Side-chain replacements in a minibinder against an AraC family regulator

The target is an AraC family transcriptional regulator from Paenibacillaceae.

Target sequence: MYEWNEMVQHMVDWVEANLTESSSLLKMSEQFGYSPYYCSRQFNQLTGMTLRDYVWTRRISRAALELRDTDQRVLDIAVKYGFSSQEAFTRAFTKAFQLSPAAYQKAPRPIPLAIRLECSRLIII

Starting binder sequence: SRAMRAFYEAQDILHEKVERKAMELPPEEGERLFHEFYHAMGLLERAIRHGHHHDRGPERRLLRFAREALGLSPEEMEEIRRLVREMR

Computed backbone of the complex, before any changes:
């Protein structure tokens, strides 16, 4: 319980600050001084998600907010959040929300956005 | 570049599979799986960045890792093969 509050919260905070960066797990390993395996295992054991799933879920949700709240081009938002192409972004966005990024930007409607993980449900020591 | 975009897409897909597989393994085997993954990806990245596209060694190593260490399905393997071709 105590471990989740310190280590995983630091991992989550680091991910949130670096959502637009590539190779998050390897860089996390360097940042925290643990092997990629150990970082991945701890993150999964304490959150229930792989690090990759968390990162992409958060990226797509942050991108959706920018599509709703700005008039930036879809391509620019896709690149900002680490998608390799507008086509890759469109596939991921459509898979997550069942409509294209362009359609969402033109006519925003309620969609199920993932929020950052909070450790408020953990026992703090 | 198109090759690096395909590289990052393949890395992302395989990274998920590595994480999930490692959860089923003893710690020592999980450490080896991650080491093999990053080693294979590192060789491929260097080949792409240094213009060694004619050397298929890195590609074969990655594909063998995906098939044998991760046990990807034929459908998953075909997706990785497509991305590897795009790296050329």
């Amino acid at each position: 319980m105590y471990e989740w509050n310190e280590m995983v919260q630091h991992m989550v905070d680091w991910v949130e600050a670096n959502l637009t960066e590539s190779s998050s797990l390897l860089k996390m390993s360097e940042q925290f001084g643990y092997s990629p395996y150990y970082c991945s295992r701890q993150f999964n054991q304490l959150t229930g998600m792989t690090l990759r799933d968390y990162v992409w879920t958060r990226r797509i949700s942050r991108a959706a907010l920018e599509l709703r709240d700005t008039d930036q081009r879809v391509l620019d938002i896709a690149v900002k959040y680490g998608f390799s192409s507008q086509e890759a972004f469109t596939r991921a966005f459509t898979k997550a929300f069942q409509l294209s990024p362009a359609a969402y930007q033109k006519a925003p409607r309620p969609i199920p956005l993932a929020i950052r993980l909070e450790c408020s449900r953990l026992i703090i020591i | 570049s198109r090759a690096m975009r395909a590289f990052y897409e393949a890395q992302d897909i395989l990274h998920e599979k590595v994480e999930r597989k490692a959860m089923e393994l003893p710690p020592e085997e999980g450490e080896r799986l991650f080491h093999e993954f990053y080693h294979a990806m590192g060789l491929l990245e260097r080949a792409i960045r240094h213009g060694h596209h004619h050397d298929r060694g890195p590609e074969r190593r990655l594909l063998r890792f995906a098939r044998e260490a991760l046990g990807l399905s034929p459908e998953e393997m075909e997706e990785i093969r497509r991305l590897v071709r795009e790296m050329r």

All structures here are computed rather than measured, as is every verdict on whether a replacement strengthens, weakens or preserves binding.

With the starting binder as our reference, the first mutant takes D to A at position 12 and A to M at position 22, and predicted binding drops sharply. Both sites lie on the binder's first helix. D12 forms a salt bridge with target R52 and a hydrogen bond to target W56, while A22 rests against target Y37. The mutant cannot be placed reliably on the target. Alanine cannot make those polar bonds, and methionine may be too long for the space by the ring, so either could be responsible.

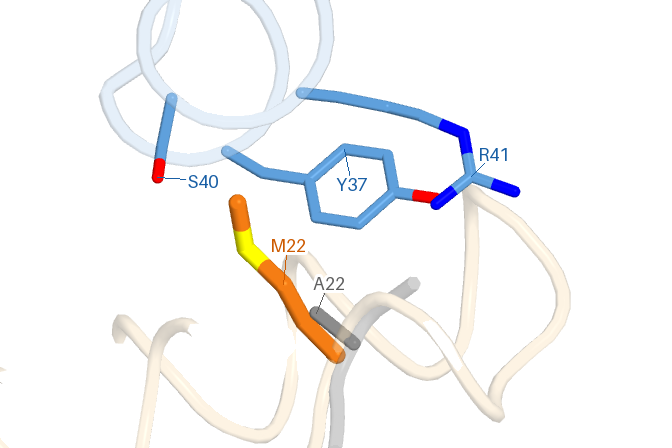
A to M at position 22 beside target Y37, S40 and R41, with the old side chain gray, the new one orange and target residues blue. Only one of the repeated predictions is pictured each time, with dashes for its possible hydrogen bonds; a bond that most other predictions lack is treated as absent in the text.

The mutant with Q to D at position 11 and Y to Q at position 38 behaves as a compromised binder in the prediction. Q11, on the first helix, has no consistent partner in the reference, whereas binder Y38, on the second, lies against target L26 and P36. Losing an aromatic ring from that nonpolar patch is a plausible cause, but the mutant's position on the target is uncertain and the replacements cannot be separated.

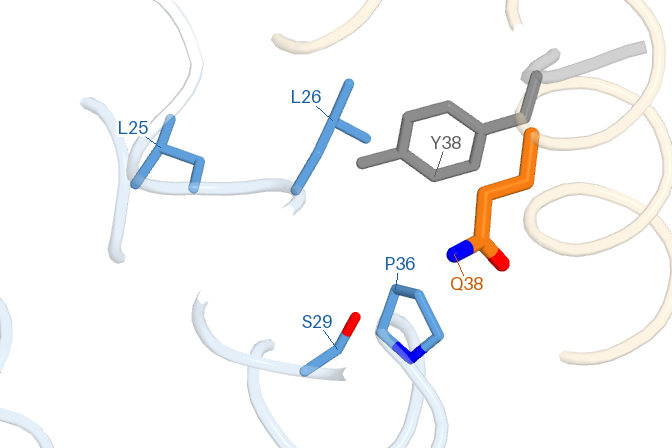
Y to Q at binder position 38, with target L25, L26, S29 and P36.

With G to L at position 30, the binder likely ranks far below the reference. G30, on the second helix, only grazes target Y37, and with leucine there no dependable complex emerges. A glycine with so little contact can still matter if it lets a helix come close, and leucine may simply not fit.

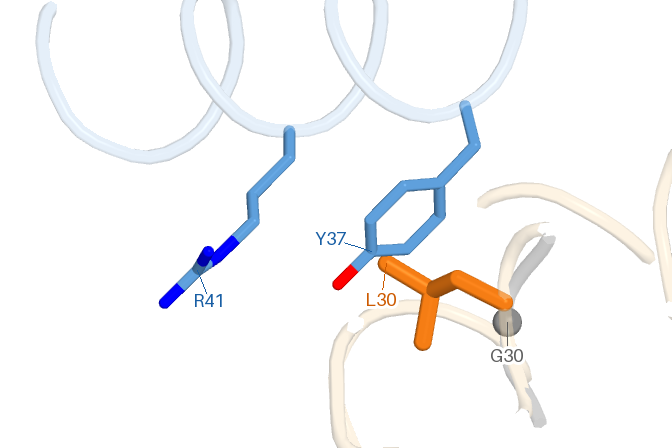
G to L at position 30, laid onto the reference pose, with target Y37 and R41.

Given G to N at position 30, predicted binding again falls steeply, and the binder finds no convincing placement. Asparagine is polar where leucine is greasy, so the shared outcome suggests a lack of room near target Y37, whatever the chemistry of the side chain.

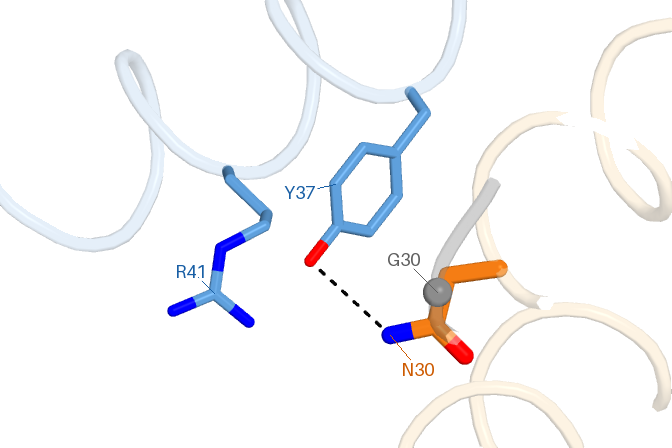
G to N at position 30, with target Y37 and R41.

The mutant with H to L at position 15 is modelled as a greatly improved binder. On the first helix, H15 touches target L25; leucine keeps that contact and also reaches target R52. Its branched hydrocarbon probably fits between the target leucine and the aliphatic stem of the arginine better than a polar ring does. Elsewhere, binder E9 gains a hydrogen bond to target S84, binder E19 loses touch with target L25, and binder R82 comes near the like charge of target R91. This mutant becomes the reference.

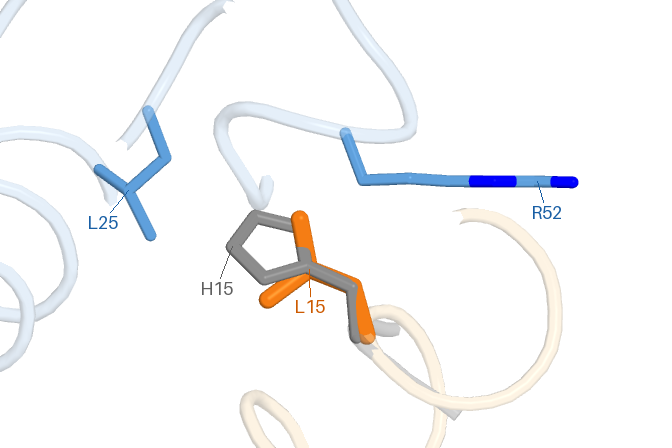
H to L at position 15, with target L25 and R52.

With L to A at position 15 and E to G at position 19, the binder is expected to rank below the reference. Alanine no longer reaches target L25 or R52. E19, a turn along the same helix, hydrogen bonds to target S40 and to the backbone of target L51 and R52, while glycine merely brushes that serine. Binder E16 picks up bonds to target T50 and R52, which may cushion the combined loss.

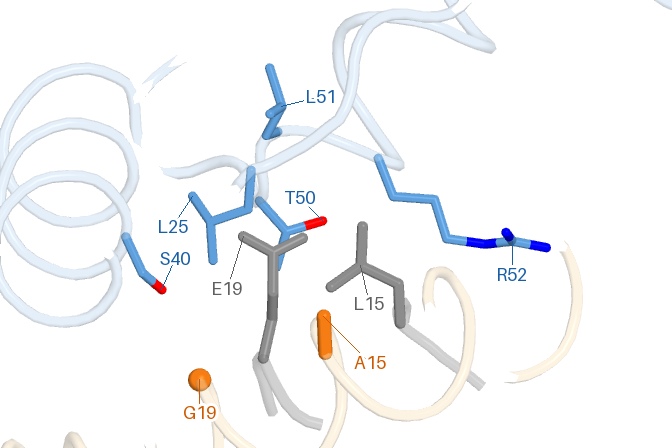
E to G at position 19 and L to A at position 15, with target L25, S40, T50, L51 and R52.

Computed binding, given L to H at position 15 and E to D at position 16, drops a long way. Histidine retains target L25 but gives up target R52. Aspartate at 16 behaves much like glutamate, lying against target R52 and near the negative charge of target D53. Undoing the earlier gain at 15 could account for the result, so we learn little about aspartate itself.

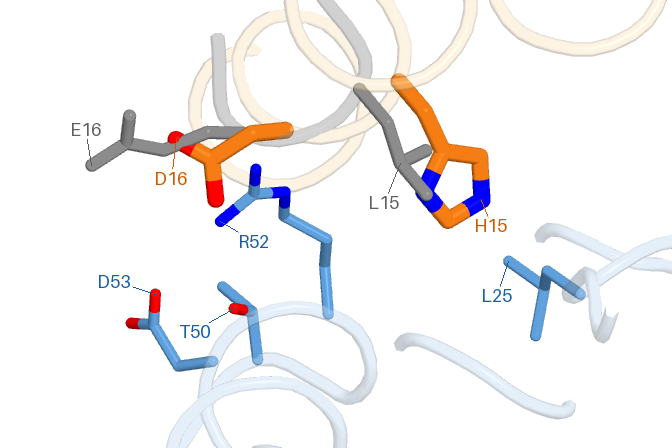
E to D at position 16 and L to H at position 15, with target L25, T50, R52 and D53.

The mutant carrying M to L at position 23 and E to K at position 79 comes out as an improved binder in the prediction. Residue 23, on the first helix, meets target N44 before and after, and residue 79, on the fourth, has no lasting contact in either form. Binder Y8 gains a hydrogen bond to target S22, and the like-charge approaches of binder E16 to target D53 and binder R82 to target R91 disappear. These shifts may help, though neither replacement can be credited alone. Both are carried forward with L15 as the new reference.

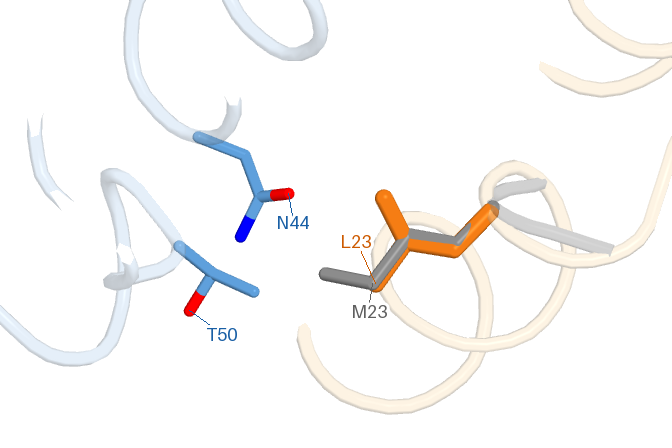
M to L at position 23, with target N44 and T50.

With D to L at position 12 and A to E at position 22, the binder likely falls far below the reference. Its bound arrangement is unresolved, but leucine cannot keep the salt bridge to target R52, and glutamate brings bulk and charge to where alanine meets target Y37. As in the first mutant, these positions change together, so either or both may be sensitive.

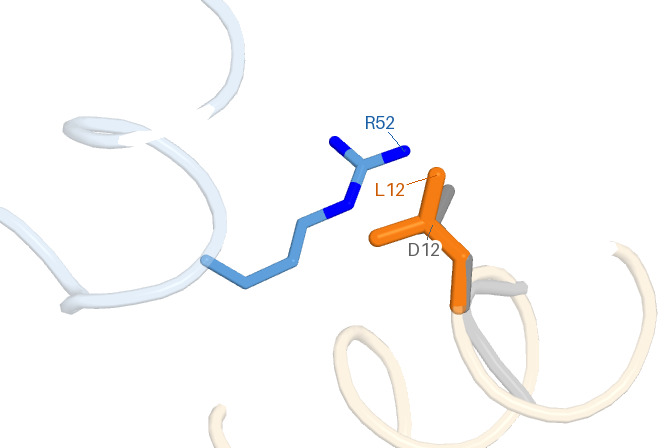
D to L at position 12, laid onto the reference pose, with target R52.

Predicted binding drops with R to E at position 20. This first-helix arginine forms a salt bridge with target D53, whereas glutamate finds no stable partner and is presumably repelled by the aspartate. The contact of binder L15 with target R52 also goes, as does the hydrogen bond from binder Y8 to target S22.

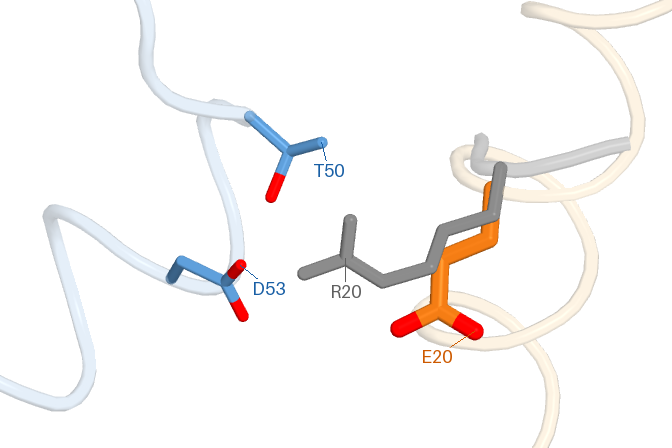
R to E at position 20, with target T50 and D53.

The mutant with E to V at position 9 and E to D at position 31 is computed to be about equivalent to the reference, which stays in place. Valine, on the first helix, gives up the hydrogen bond to target S84 and hardly reaches it. On the second helix, aspartate preserves both the hydrogen bond to target S35 and the contact with target Y37. A shorter acid apparently serves at 31, and the bond from 9 looks dispensable.

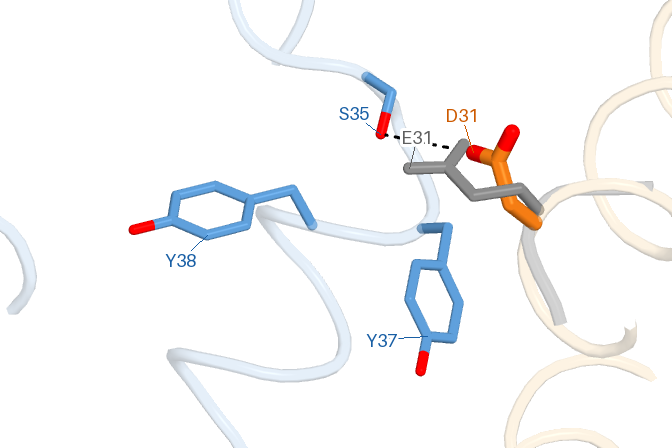
E to D at position 31, with target S35, Y37 and Y38.

With L to D at position 15, the binder is predicted to rank below the reference. Aspartate makes attractive contacts, a salt bridge with target R52 and a hydrogen bond to the backbone of target L25. They probably do not repay the loss of nonpolar packing and the cost of stripping water from a charge. The hydrogen bonds from binder Y8 and Q11 to target S22 and S23, respectively, are also lost.

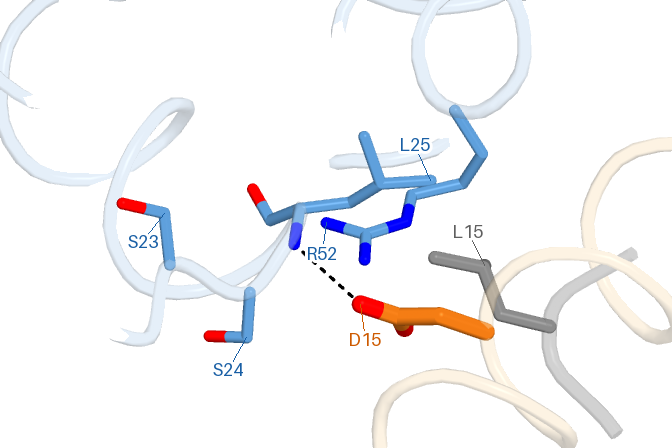
L to D at position 15, with target S23, S24, L25 and R52.

Given L to M at position 15 and E to R at position 31, modelled binding falls sharply. Methionine holds on to target L25 but not target R52, and arginine stays against target Y37 without the hydrogen bond to target S35. Each keeps only part of its predecessor's role, and we cannot say how the damage divides.

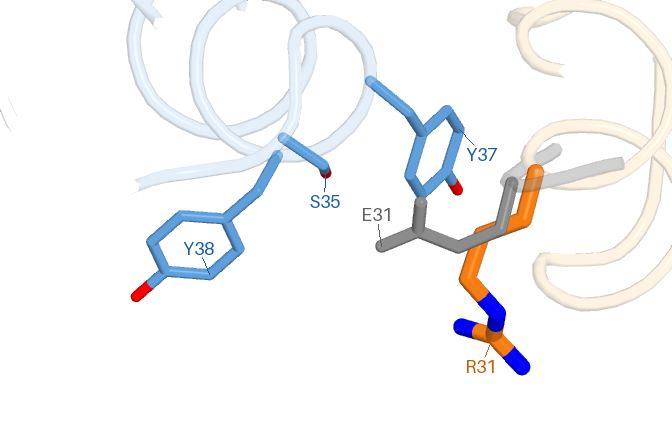
E to R at position 31, with target S35, Y37 and Y38.

The mutant with E to T at position 9 behaves much like the reference in the prediction and is not carried forward. Threonine loses the hydrogen bond to target S84 and only skims that residue. Together with the valine result, this suggests the bond contributes little, perhaps because water satisfies the serine equally well.

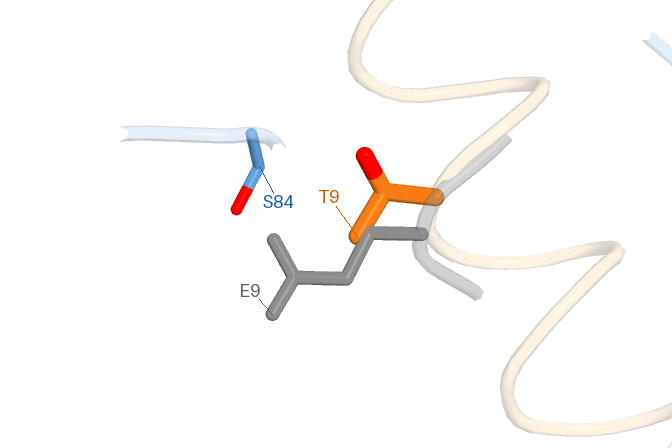
E to T at position 9, with target S84.

With Y to I at position 38, the binder likely ranks far beneath the reference. Isoleucine still touches target L26 and P36, so its contacts do not explain a loss this large. The broad, flat tyrosine ring may cover the proline in a way that neither isoleucine nor the earlier glutamine can.

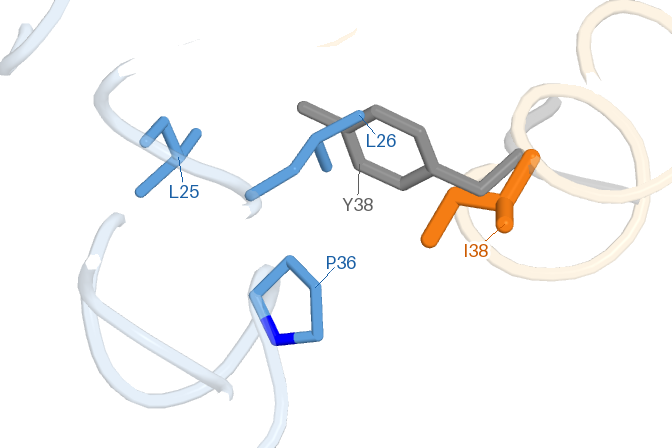
Y to I at binder position 38, with target L25, L26 and P36.

Predicted binding drops steeply with F to Q at position 34. From the second helix, F34 nestles among target L25, P36, Y37 and S40, and with glutamine the binder has no well-defined place on the target. A flexible polar amide is presumably a poor substitute for a rigid ring in this largely nonpolar site.

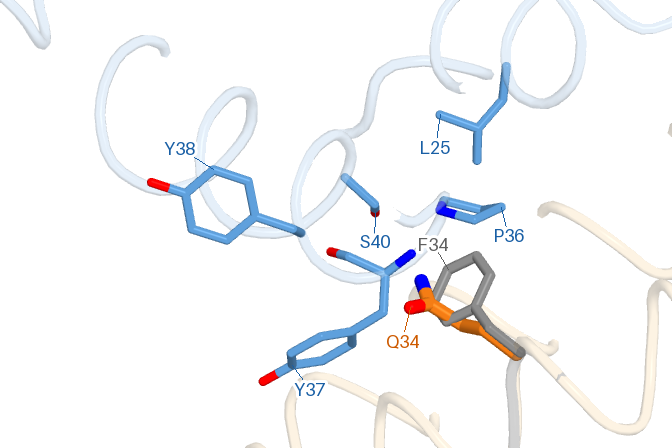
F to Q at position 34, laid onto the reference pose, with target L25, P36, Y37, Y38 and S40.

The mutant with Q to S at position 11 and R to N at position 20 is modelled as a weaker binder. Serine trades the hydrogen bond to target S23 for contact with target L26. Asparagine loses the salt bridge to target D53 and lightly touches target T50, while binder L15 and F34 lose contact with target R52 and L25, respectively. The result agrees with the earlier loss of R20, though position 11 may contribute.

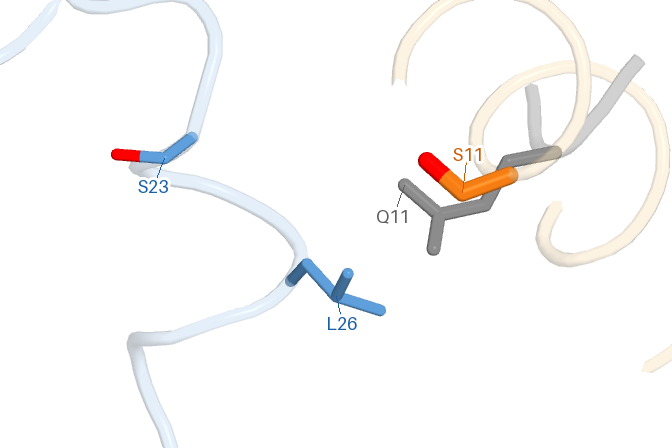
Q to S at position 11, with target S23 and L26.

With Y to F at position 8 and E to G at position 16, the binder likely ranks alongside the reference, which is retained. On the first helix, phenylalanine still leans on target S22 but lacks the hydroxyl to bond with it, and glycine gives up most of the contact with target R52. New hydrogen bonds join binder R5 to the backbone of target S84, and the backbone of binder D12 to target R52. Neither lost interaction seems essential, although these gains may compensate.

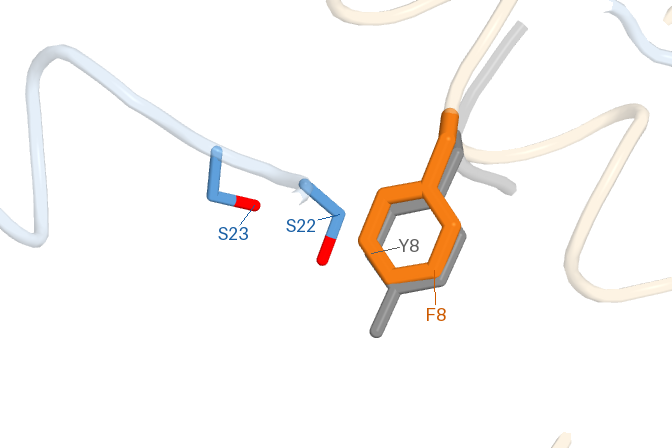
Y to F at position 8, with target S22 and S23.

Given E to T at position 19, computed binding drops heavily. Threonine keeps contact with target T50 but makes none of the hydrogen bonds to target S40 or the backbone of target L51 and R52. Like glycine, it probably lacks the reach. Binder L15 and F34 also lose part of their packing, which may add to the cost.

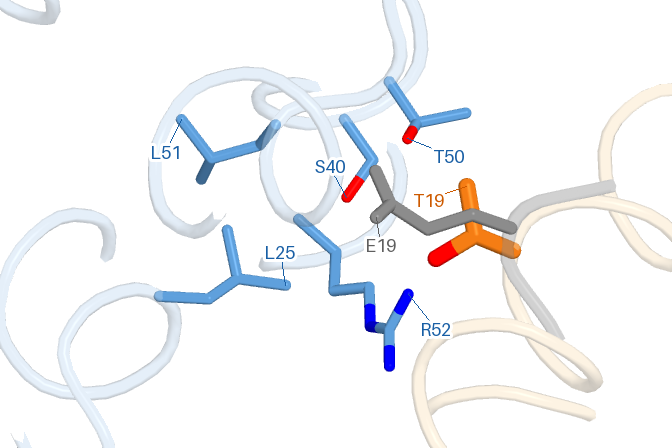
E to T at position 19, with target L25, S40, T50, L51 and R52.

The best design of the series combines H to L at position 15, M to L at position 23 and E to K at position 79. It is predicted to bind far better than the start, and its interface is modelled with confidence.

Its sequence: SRAMRAFYEAQDILLEKVERKALELPPEEGERLFHEFYHAMGLLERAIRHGHHHDRGPERRLLRFAREALGLSPEEMEKIRRLVREMR

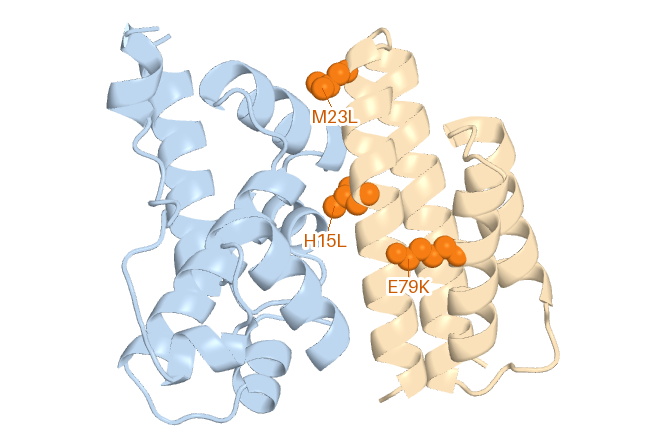
The whole final complex, with the target pale blue, the binder pale orange and the side chains that differ from the start as orange spheres.

The predictions favor a binder whose first two helices cover the target's nonpolar patch and flank it with well-placed polar groups. They prefer leucine at binder position 15 against target L25 and R52, phenylalanine at 34 among target L25, P36 and Y37, and tyrosine at 38 over target L26 and P36. They also favor glutamate at 19, reaching target S40 and the backbone of target L51 and R52, and arginine at 20 opposite target D53. On the weaker evidence of paired replacements, they support aspartate at 12 for target R52, a small residue at 22, either acid at 31 for target S35, and leucine at 23 together with lysine at 79.

Binder position 9 appears tolerant, as do 8 and 16 in the phenylalanine and glycine combination. The changes to avoid, by these predictions, are adding bulk at glycine 30, putting histidine or an acid at 15, shortening the glutamate at 19, reversing the charge at 20, and giving up the aromatic ring at 34 or 38.